The target was a TfoX/Sxy family protein from Demequina: MSTSPETIAYLLEQLEPLEASAKPMFGEYCLYFDDKVVGFVCDDTMLFSPTTASDGLPEAEAYPGSKMYRVVDADLLEDSQRLRDLVTATAALRPARKPRAKRPAKS

The starting antibody Fv, with each chain numbered sequentially, was: VH: QVQLVQSGAEVKKPGASVKVSCKASGYTSFINFIHWVRQAPGQGLEWMGRIALDIGNIKYAPRLQDRVTMTRDTSTSTVYMELSSLRSEDTAVYYCARFDPDNDVYWGQGTTVTVSS VL: DVVMTQSPLSLPVTLGQPASISCKSSQSLDFGGGDSALNWFQQRPGQSPRRLIYEASNRDSGVPDRFSGSGSGTDFTLKISRVEAEDVGVYYCMQEISDSNTFGQGTRLEIK

Computed backbone of the complex, before any changes:
Amino acid sequence: MSTSPETIAYLLEQLEPLEASAKPMFGEYCLYFDDKVVGFVCDDTMLFSPTTASDGLPEAEAYPGSKMYRVVDADLLEDSQRLRDLVTATAALRPARKPRAKRPAKS
Amino acid sequence: QVQLVQSGAEVKKPGASVKVSCKASGYTSFINFIHWVRQAPGQGLEWMGRIALDIGNIKYAPRLQDRVTMTRDTSTSTVYMELSSLRSEDTAVYYCARFDPDNDVYWGQGTTVTVSS
Amino acid sequence: DVVMTQSPLSLPVTLGQPASISCKSSQSLDFGGGDSALNWFQQRPGQSPRRLIYEASNRDSGVPDRFSGSGSGTDFTLKISRVEAEDVGVYYCMQEISDSNTFGQGTRLEIK
């Protein structure tokens, strides 16, 4: 199963006014903020790599045998302020993406 | 420095299986998709499937899903593609390629698999 | 499945002249911000493929500026402003929008 466009639209709406964006990646989506990868949406579920920014989130295998990832559950998804704070803090811990010749501004 | 190094050439008989490895190194992204793409002599590129190295999410091309298995070993950053019930039309160069969220794409050197009686 | 259709499949070109390759998809490849999930790859004889263009119009690192990509929605074009001998090879478009990735059939560029 893949991630529906409706899931992505809702996630981006919950993140407003952050200018987050999503790029499709082979049926799933990669989430960006401040020109950095902040998360990955797989089978309609938002995932973060374990960092100090995502401490306290439940952990789960994304798929059987995967590394443990920090999972955004339904309660967190509905908590817009907490979600925005998590995305912002995660972006601060991520390296910048490689320069691109053409990229829409999202600030 | 990102590198994808594949295992060596294989010669197989029809009905056998082949398992090709692809070791990825030198990357820092937390999500790494490894794709398998093959090319029969004189033909175009055929996508076989992909595996996300770190999370294990797998998708297979529908035409091959009955015969292809992709696995990974995260401790060695290696993915494997196994194709069973080999036929002469499976003779091809098999490539792995890494796609990541930062829009980087890296290709392995290719592994020639020859299926002949 | 998203079907990718290239034309022409064979493209003989005189050195120094422009070349243009079309790629059409069965579904829109647009994903926002004016970007499209469309790549162009070059495969020189005997080599692994190399990406030239990502997101329809962005040149990859080290790709000469005579290569340019354009298009949106379902219609995309790769152009080479002045073909050089090293440009001989097969060119493929590929979409990244669905979970079953697909390539175009390839366009063989040759010097006539």
């Amino acid at each position: 199963m893949s991630t529906s466009p409706e899931t992505i639209a809702y996630l981006l709406e919950q993140l407003e006014p952050l200018e987050a964006s999503a790029k499709p990646m082979f049926g799933e989506y990669c989430l960006y903020f401040d020109d950095k990868v902040v998360g990955f949406v797989c089978d309609d579920t938002m995932l973060f790599s374990p960092t100090t920014a995502s401490d306290g989130l439940p952990e789960a295998e994304a798929y059987p045998g995967s590394k443990m990832y920090r999972v955004v559950d339904a309660d967190l998804l509905e908590d817009s302020q907490r979600l925005r704070d998590l995305v912002t803090a995660t972006a601060a811990l991520r390296p910048a993406r490689k320069p691109r010749a053409k990229r829409p501004a999202k600030s | 420095q990102v590198q994808l190094v594949q295992s060596g050439a294989e010669v197989k008989k029809p009905g056998a299986s082949v398992k090709v490895s692809c070791k990825a190194s030198g990357y820092t992204s937390f999500i790494n998709f490894i794709h398998w793409v093959r090319q029969a002599p004189g033909q175009g590129l055929e996508w076989m499937g992909r595996i996300a190295l770190d999370i294990g999410n797998i998708k297979y091309a529908p035409r091959l899903q009955d015969r292809v298995t992709m696995t990974r070993d995260t401790s060695t950053s290696t993915v494997y593609m196994e194709l069973s019930s080999l036929r002469s039309e499976d003779t091809a160069v098999y490539y792995c390629a890494r796609f990541d969220p930062d829009n980087d794409v890296y290709w392995g050197q290719g592994t020639t698999v020859t299926v002949s009686s | 499945d998203v079907v990718m259709t290239q034309s022409p499949l064979s493209l003989p070109v005189t050195l120094g002249q422009p070349a243009s390759i079309s790629c059409k998809s069965s579904q829109s490849l647009d994903f926002g911000g004016g970007d499209s999930a469309l790549n162009w790859f070059q495969q020189r004889p005997g080599q692994s493929p190399r990406r030239l263009i990502y997101e329809a119009s962005n040149r990859d690192s080290g790709v000469p500026d005579r290569f340019s990509g354009s298009g949106s929605g379902t219609d995309f074009t790769l152009k080479i402003s002045r073909v050089e001998a090293e440009d001989v090879g097969v060119y493929y478009c590929m979409q990244e929008i669905s979970d079953s990735n697909t390539f175009g059939q390839g366009t063989r560029l040759e010097i006539k």

All structures and outcomes described here were computed rather than measured.

The first mutant, heavy-chain D102Y with light-chain D99A, was read as a gain in predicted affinity. Heavy-chain D102 had only grazed target V37 and R97, whereas the tyrosine packed against V37 and P95 and hydrogen-bonded to R94. Light-chain position 99 stayed peripheral, and light-chain D35 gained a salt bridge to target R103. An aromatic ring plausibly suited this partly nonpolar patch better than a carboxylate, although neither edit was tested alone. Both were carried forward.

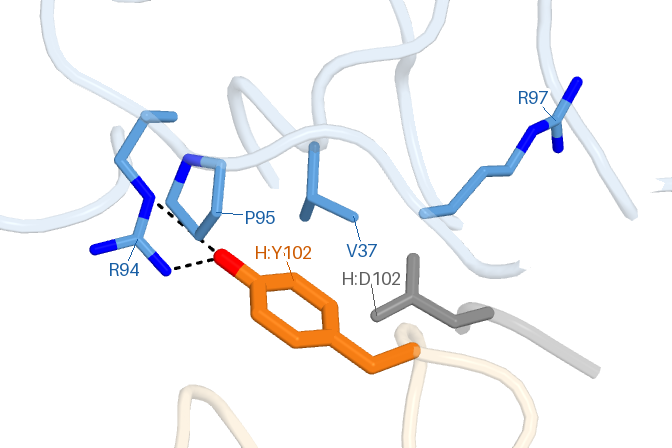
Heavy-chain D102Y beside target V37, R94, P95 and R97, with the old side chain gray, the new one orange and target residues blue. In every panel, a dashed line is a polar contact in that particular model; a bond that most other predictions lack is treated as absent in the text.

For heavy-chain F30Y with I31M, the prediction was no real difference from the running best. F30 had rested against target G39, F40, S49, P50 and Y69, but the pose shifted and the tyrosine only brushed R94. M31 kept target F40 and lost Y69. These losses did not explain the level outcome, and neither edit was kept.

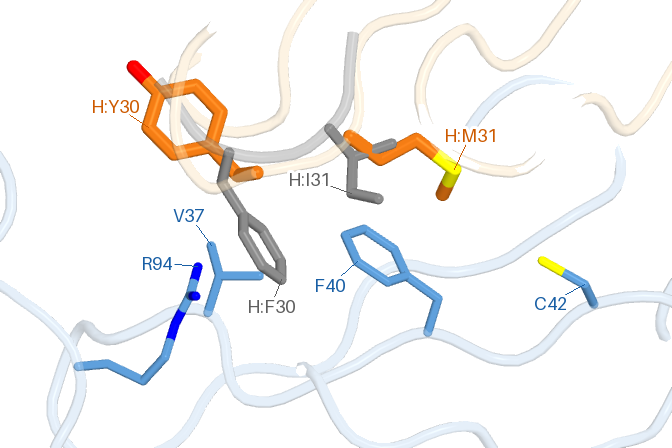
Heavy-chain F30Y and I31M near target V37, F40, C42 and R94, with the old binder laid onto the new pose.

Heavy-chain P101I was introduced next, and predicted binding declined. Isoleucine preserved the packing against target C30 and V37 and the backbone hydrogen bond to Y32, and also reached F40, while heavy-chain Y102 lost target P95. The contacts gave no clear cause; proline may have helped by restraining the shape of CDR-H3. It was retained.

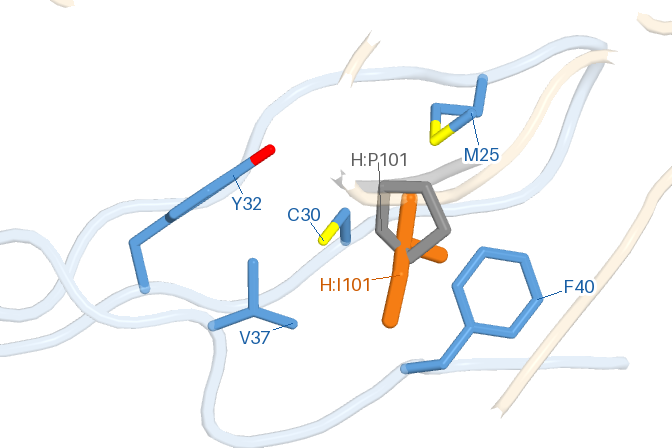
Heavy-chain P101I with target M25, C30, Y32, V37 and F40.

Carrying heavy-chain S29E and I31Y, the binder was impaired in modelled binding relative to the running best. Glutamate lost serine's faint contact with target K67, and tyrosine kept target F40 but not Y69. The pose shifted, and light-chain salt bridges to target R100 were lost. Either the added charge or the bulkier ring could have been responsible, and both edits were dropped.

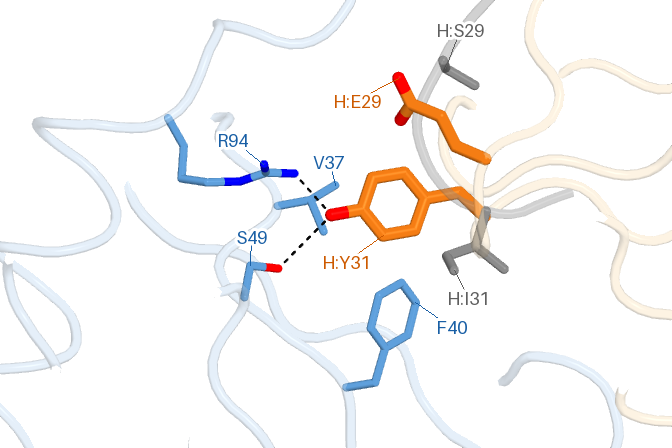
Heavy-chain S29E and I31Y near target V37, F40, S49 and R94, with the old binder laid onto the new pose.

The mutant with heavy-chain F30L and light-chain S98I was expected to bind far less avidly than the running best. In a shifted pose, leucine left the target patch around F40 and Y69, while isoleucine only skimmed target G27. Heavy-chain F33 also lost target F26, and heavy-chain P101 lost V37. Because tyrosine at position 30 had left the same patch without a net penalty, this wider disruption may have mattered more. The pair was discarded.

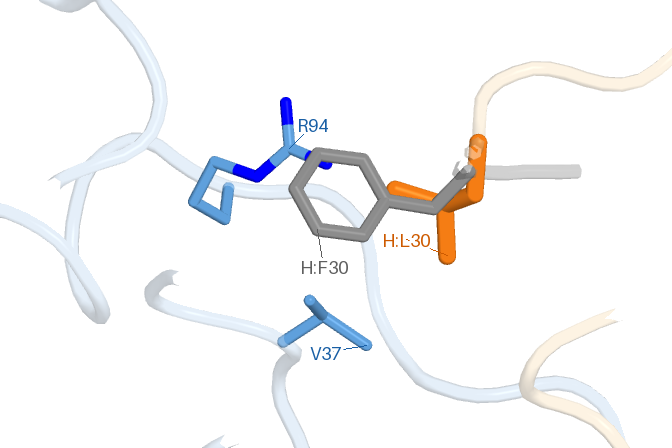
Heavy-chain F30L near target V37 and R94, with the old binder laid onto the new pose.

Light-chain N101T was read as a gain in computed affinity. In the running best, the asparagine had made no persistent target contact, whereas threonine packed against target F26. Its branched, methyl-bearing side chain probably offered the ring a better surface than the polar amide had. The edit joined the running best.

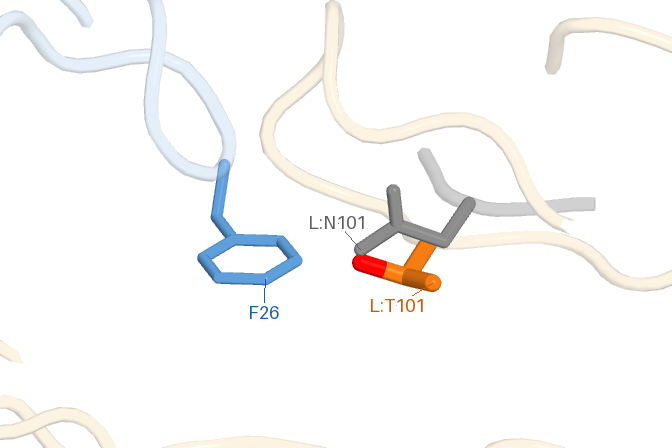
Light-chain N101T beside target F26.

For heavy-chain N57P with D100N, the prediction was much worse binding. Proline gave up the contact of N57 with target C42, while position 100 remained at the fringe of target M25. Heavy-chain F33 also lost target F40. Proline may have distorted CDR-H2, or removing the charge may have unsettled CDR-H3; the two effects could not be separated. Neither edit was kept.

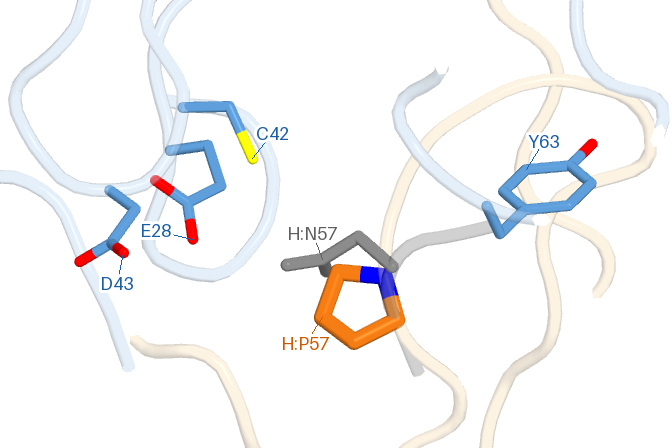
Heavy-chain N57P with target E28, C42, D43 and Y63.

Heavy-chain F99R and light-chain N58G were made together, and the computed outcome was a decline in binding. Arginine still lay against target F26 and added a hydrogen bond to the P24 backbone, while glycine lost the bond to the target A101 backbone. Heavy-chain hydrogen bonds to target R94 and K23 also disappeared. Burying a charge beside F26 may have cost more than the new bond repaid, but glycine could have contributed. Both were set aside.

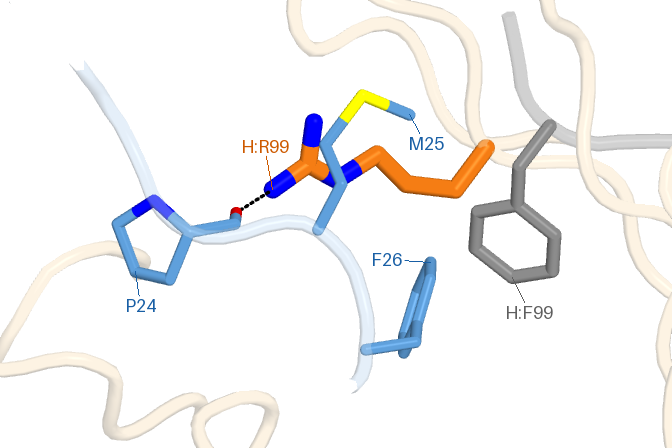
Heavy-chain F99R with target P24, M25 and F26.

Carrying heavy-chain A52L and light-chain E96S, the binder was improved in predicted binding over the running best. Leucine reached target F40, where alanine had made no lasting contact. Serine preserved glutamate's packing and backbone hydrogen bond with target F26. New interactions linked heavy-chain R50 to target E28, heavy-chain N57 to D43 and light-chain I97 to G27, although heavy-chain Y102 lost R94 and P95. Filling space beside F40 and removing a charge beside F26 were both plausible benefits, and the edits were carried forward together.

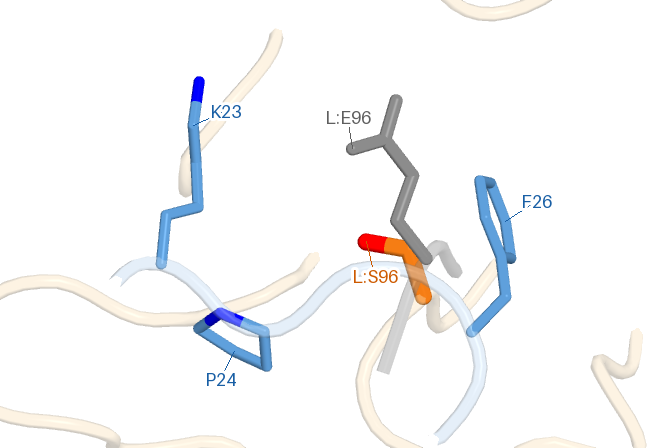
Light-chain E96S with target K23, P24 and F26.

The heavy-chain F33Q mutant was predicted to bind much less avidly than the running best. Phenylalanine had spanned target M25, F26, E28 and F40, but glutamine only grazed M25 and F26. The pose moved, and heavy-chain L52 and I55 both lost F40. The ring therefore appeared to anchor the binder across a hydrophobic surface that a flexible amide could not cover. F33 was retained.

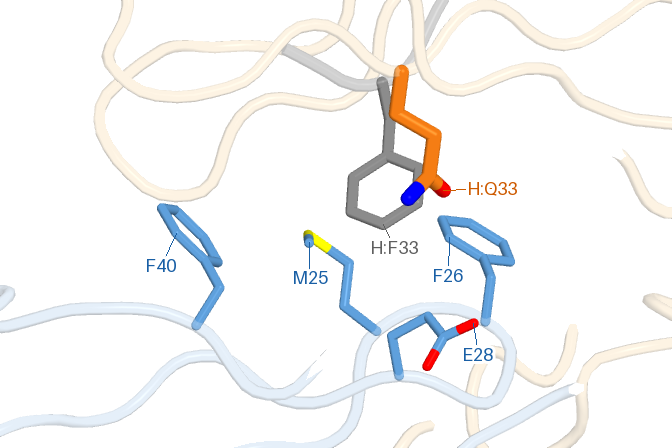
Heavy-chain F33Q with target M25, F26, E28 and F40.

Light-chain A99T was read as making no real difference to predicted affinity. Alanine had lightly touched target F26 and G27, and threonine packed more closely against G27. That small contact at the edge of the site apparently added little, so alanine stayed.

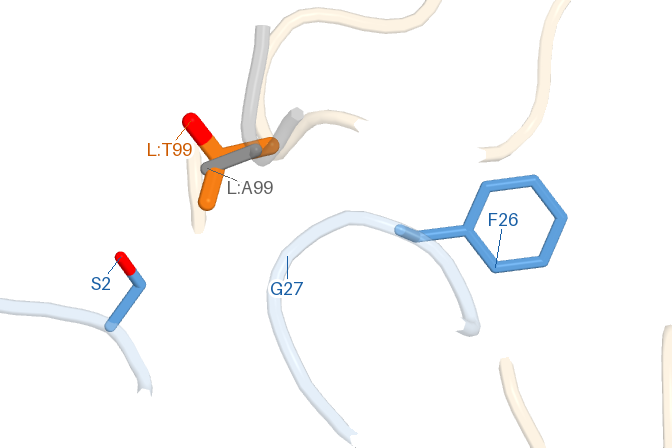
Light-chain A99T with target S2, F26 and G27.

For light-chain S98T, the prediction was essentially unchanged binding. Both residues made only glancing contact with target F26 and G27, suggesting that the extra methyl group found nothing useful to cover. Serine was kept.

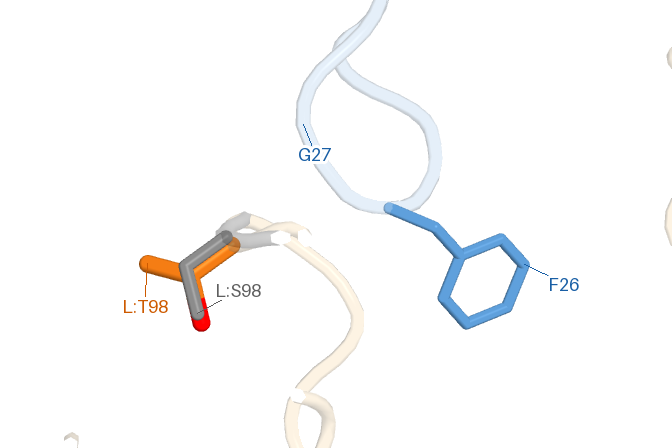
Light-chain S98T beside target F26 and G27.

Heavy-chain N103D and light-chain I97L were introduced together, with no appreciable change in modelled binding. Aspartate exchanged hydrogen bonds to target K23 and R100 for a salt bridge to R100. Leucine reproduced isoleucine's packing against target P24 and its backbone bond to G27. The exchanges seemed roughly even, and neither was adopted.

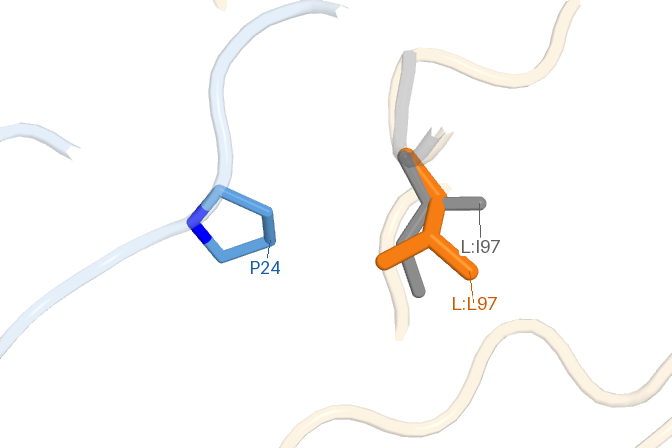
Light-chain I97L beside target P24.

Carrying heavy-chain F99R and Y102W, the binder was severely impaired in predicted binding relative to the running best. Arginine remained against target F26, and tryptophan added target Y32 to the existing V37 and R97 contacts. Heavy-chain R50 lost its salt bridge to target E28. Both mutants containing F99R had fared worse, which suggested a penalty for charge beside F26, though neither isolated it. The pair was rejected.

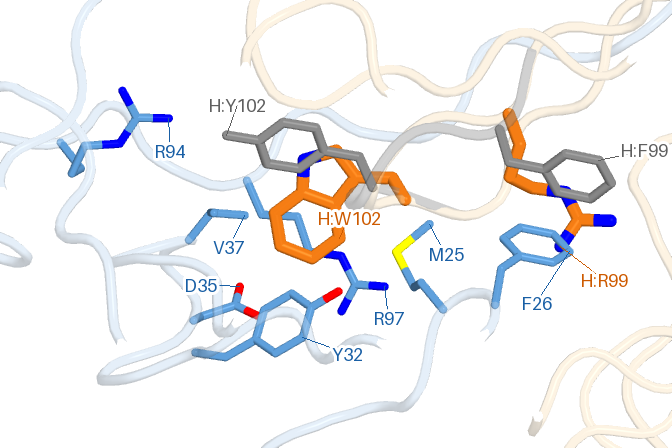
Heavy-chain F99R and Y102W with target M25, F26, Y32, D35, V37, R94 and R97.

The single heavy-chain N103D mutant was expected to bind about as well as the running best. The hydrogen bonds to target K23 and R100 were lost, and this time aspartate formed no stable replacement, while heavy-chain Y102 gained target P24. Those polar contacts appeared dispensable, but the edit offered no advantage and was not kept.

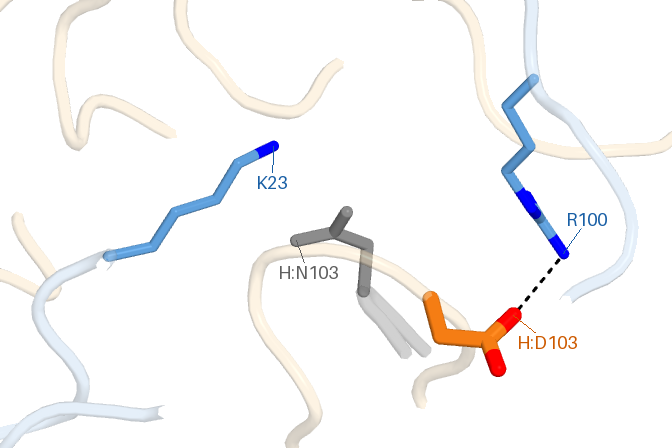
Heavy-chain N103D with target K23 and R100.

Light-chain D60Y was read as leaving computed affinity about the same. Tyrosine lost the salt bridge to target R100 and made no consistent contact, while light-chain D35 and N58 picked up target R103. Interactions along this basic stretch may have compensated for one another. The edit was not adopted.

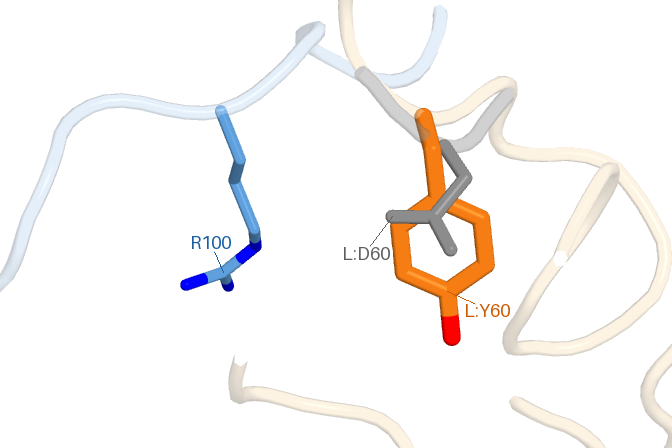
Light-chain D60Y near target R100.

The overall best design combined heavy-chain A52L and D102Y with light-chain E96S, D99A and N101T. It was predicted to bind far better than the start, and its interface was modelled with moderate confidence.

Its sequence was: VH: QVQLVQSGAEVKKPGASVKVSCKASGYTSFINFIHWVRQAPGQGLEWMGRILLDIGNIKYAPRLQDRVTMTRDTSTSTVYMELSSLRSEDTAVYYCARFDPYNDVYWGQGTTVTVSS VL: DVVMTQSPLSLPVTLGQPASISCKSSQSLDFGGGDSALNWFQQRPGQSPRRLIYEASNRDSGVPDRFSGSGSGTDFTLKISRVEAEDVGVYYCMQSISASTTFGQGTRLEIK

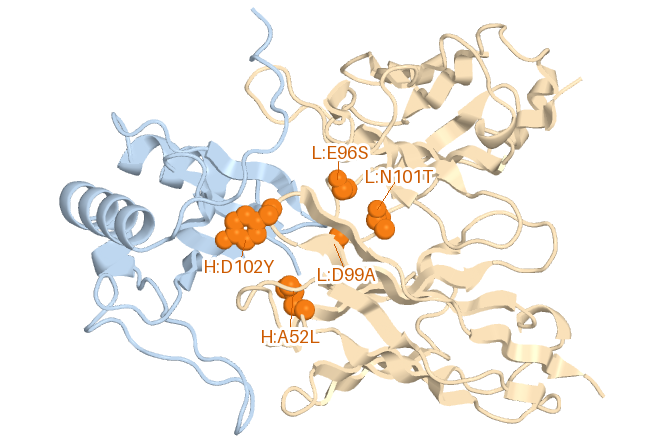
The final complex, with the target pale blue, the binder pale orange and side chains that differ from the start as orange spheres.

The predictions favored an uncharged, closely packed surface around target F26 and F40. The clearest requirement was at heavy-chain position 33, where phenylalanine contacted both. Around F26, the preferred design had aromatic heavy-chain F99 and small, neutral light-chain S96 and T101, with light-chain backbone hydrogen bonds to target F26 and G27. Around F40, it had hydrophobic heavy-chain F30, I31, L52 and I55. Rigid P101 and aromatic Y102 of the heavy chain covered target V37, while heavy-chain R50 and N57 supplied polar partners for target E28 and D43.

The predictions disfavored glutamine at heavy-chain 33 and isoleucine at heavy-chain 101. On the weaker evidence of paired edits, they also argued against heavy-chain arginine at 99 or proline at 57, and against the pose-shifting combinations of heavy-chain S29E with I31Y and heavy-chain F30L with light-chain S98I. Threonine at light-chain 98 or 99, and the edits facing target R100 at heavy-chain 103 and light-chain 60, were tolerated but brought no predicted gain.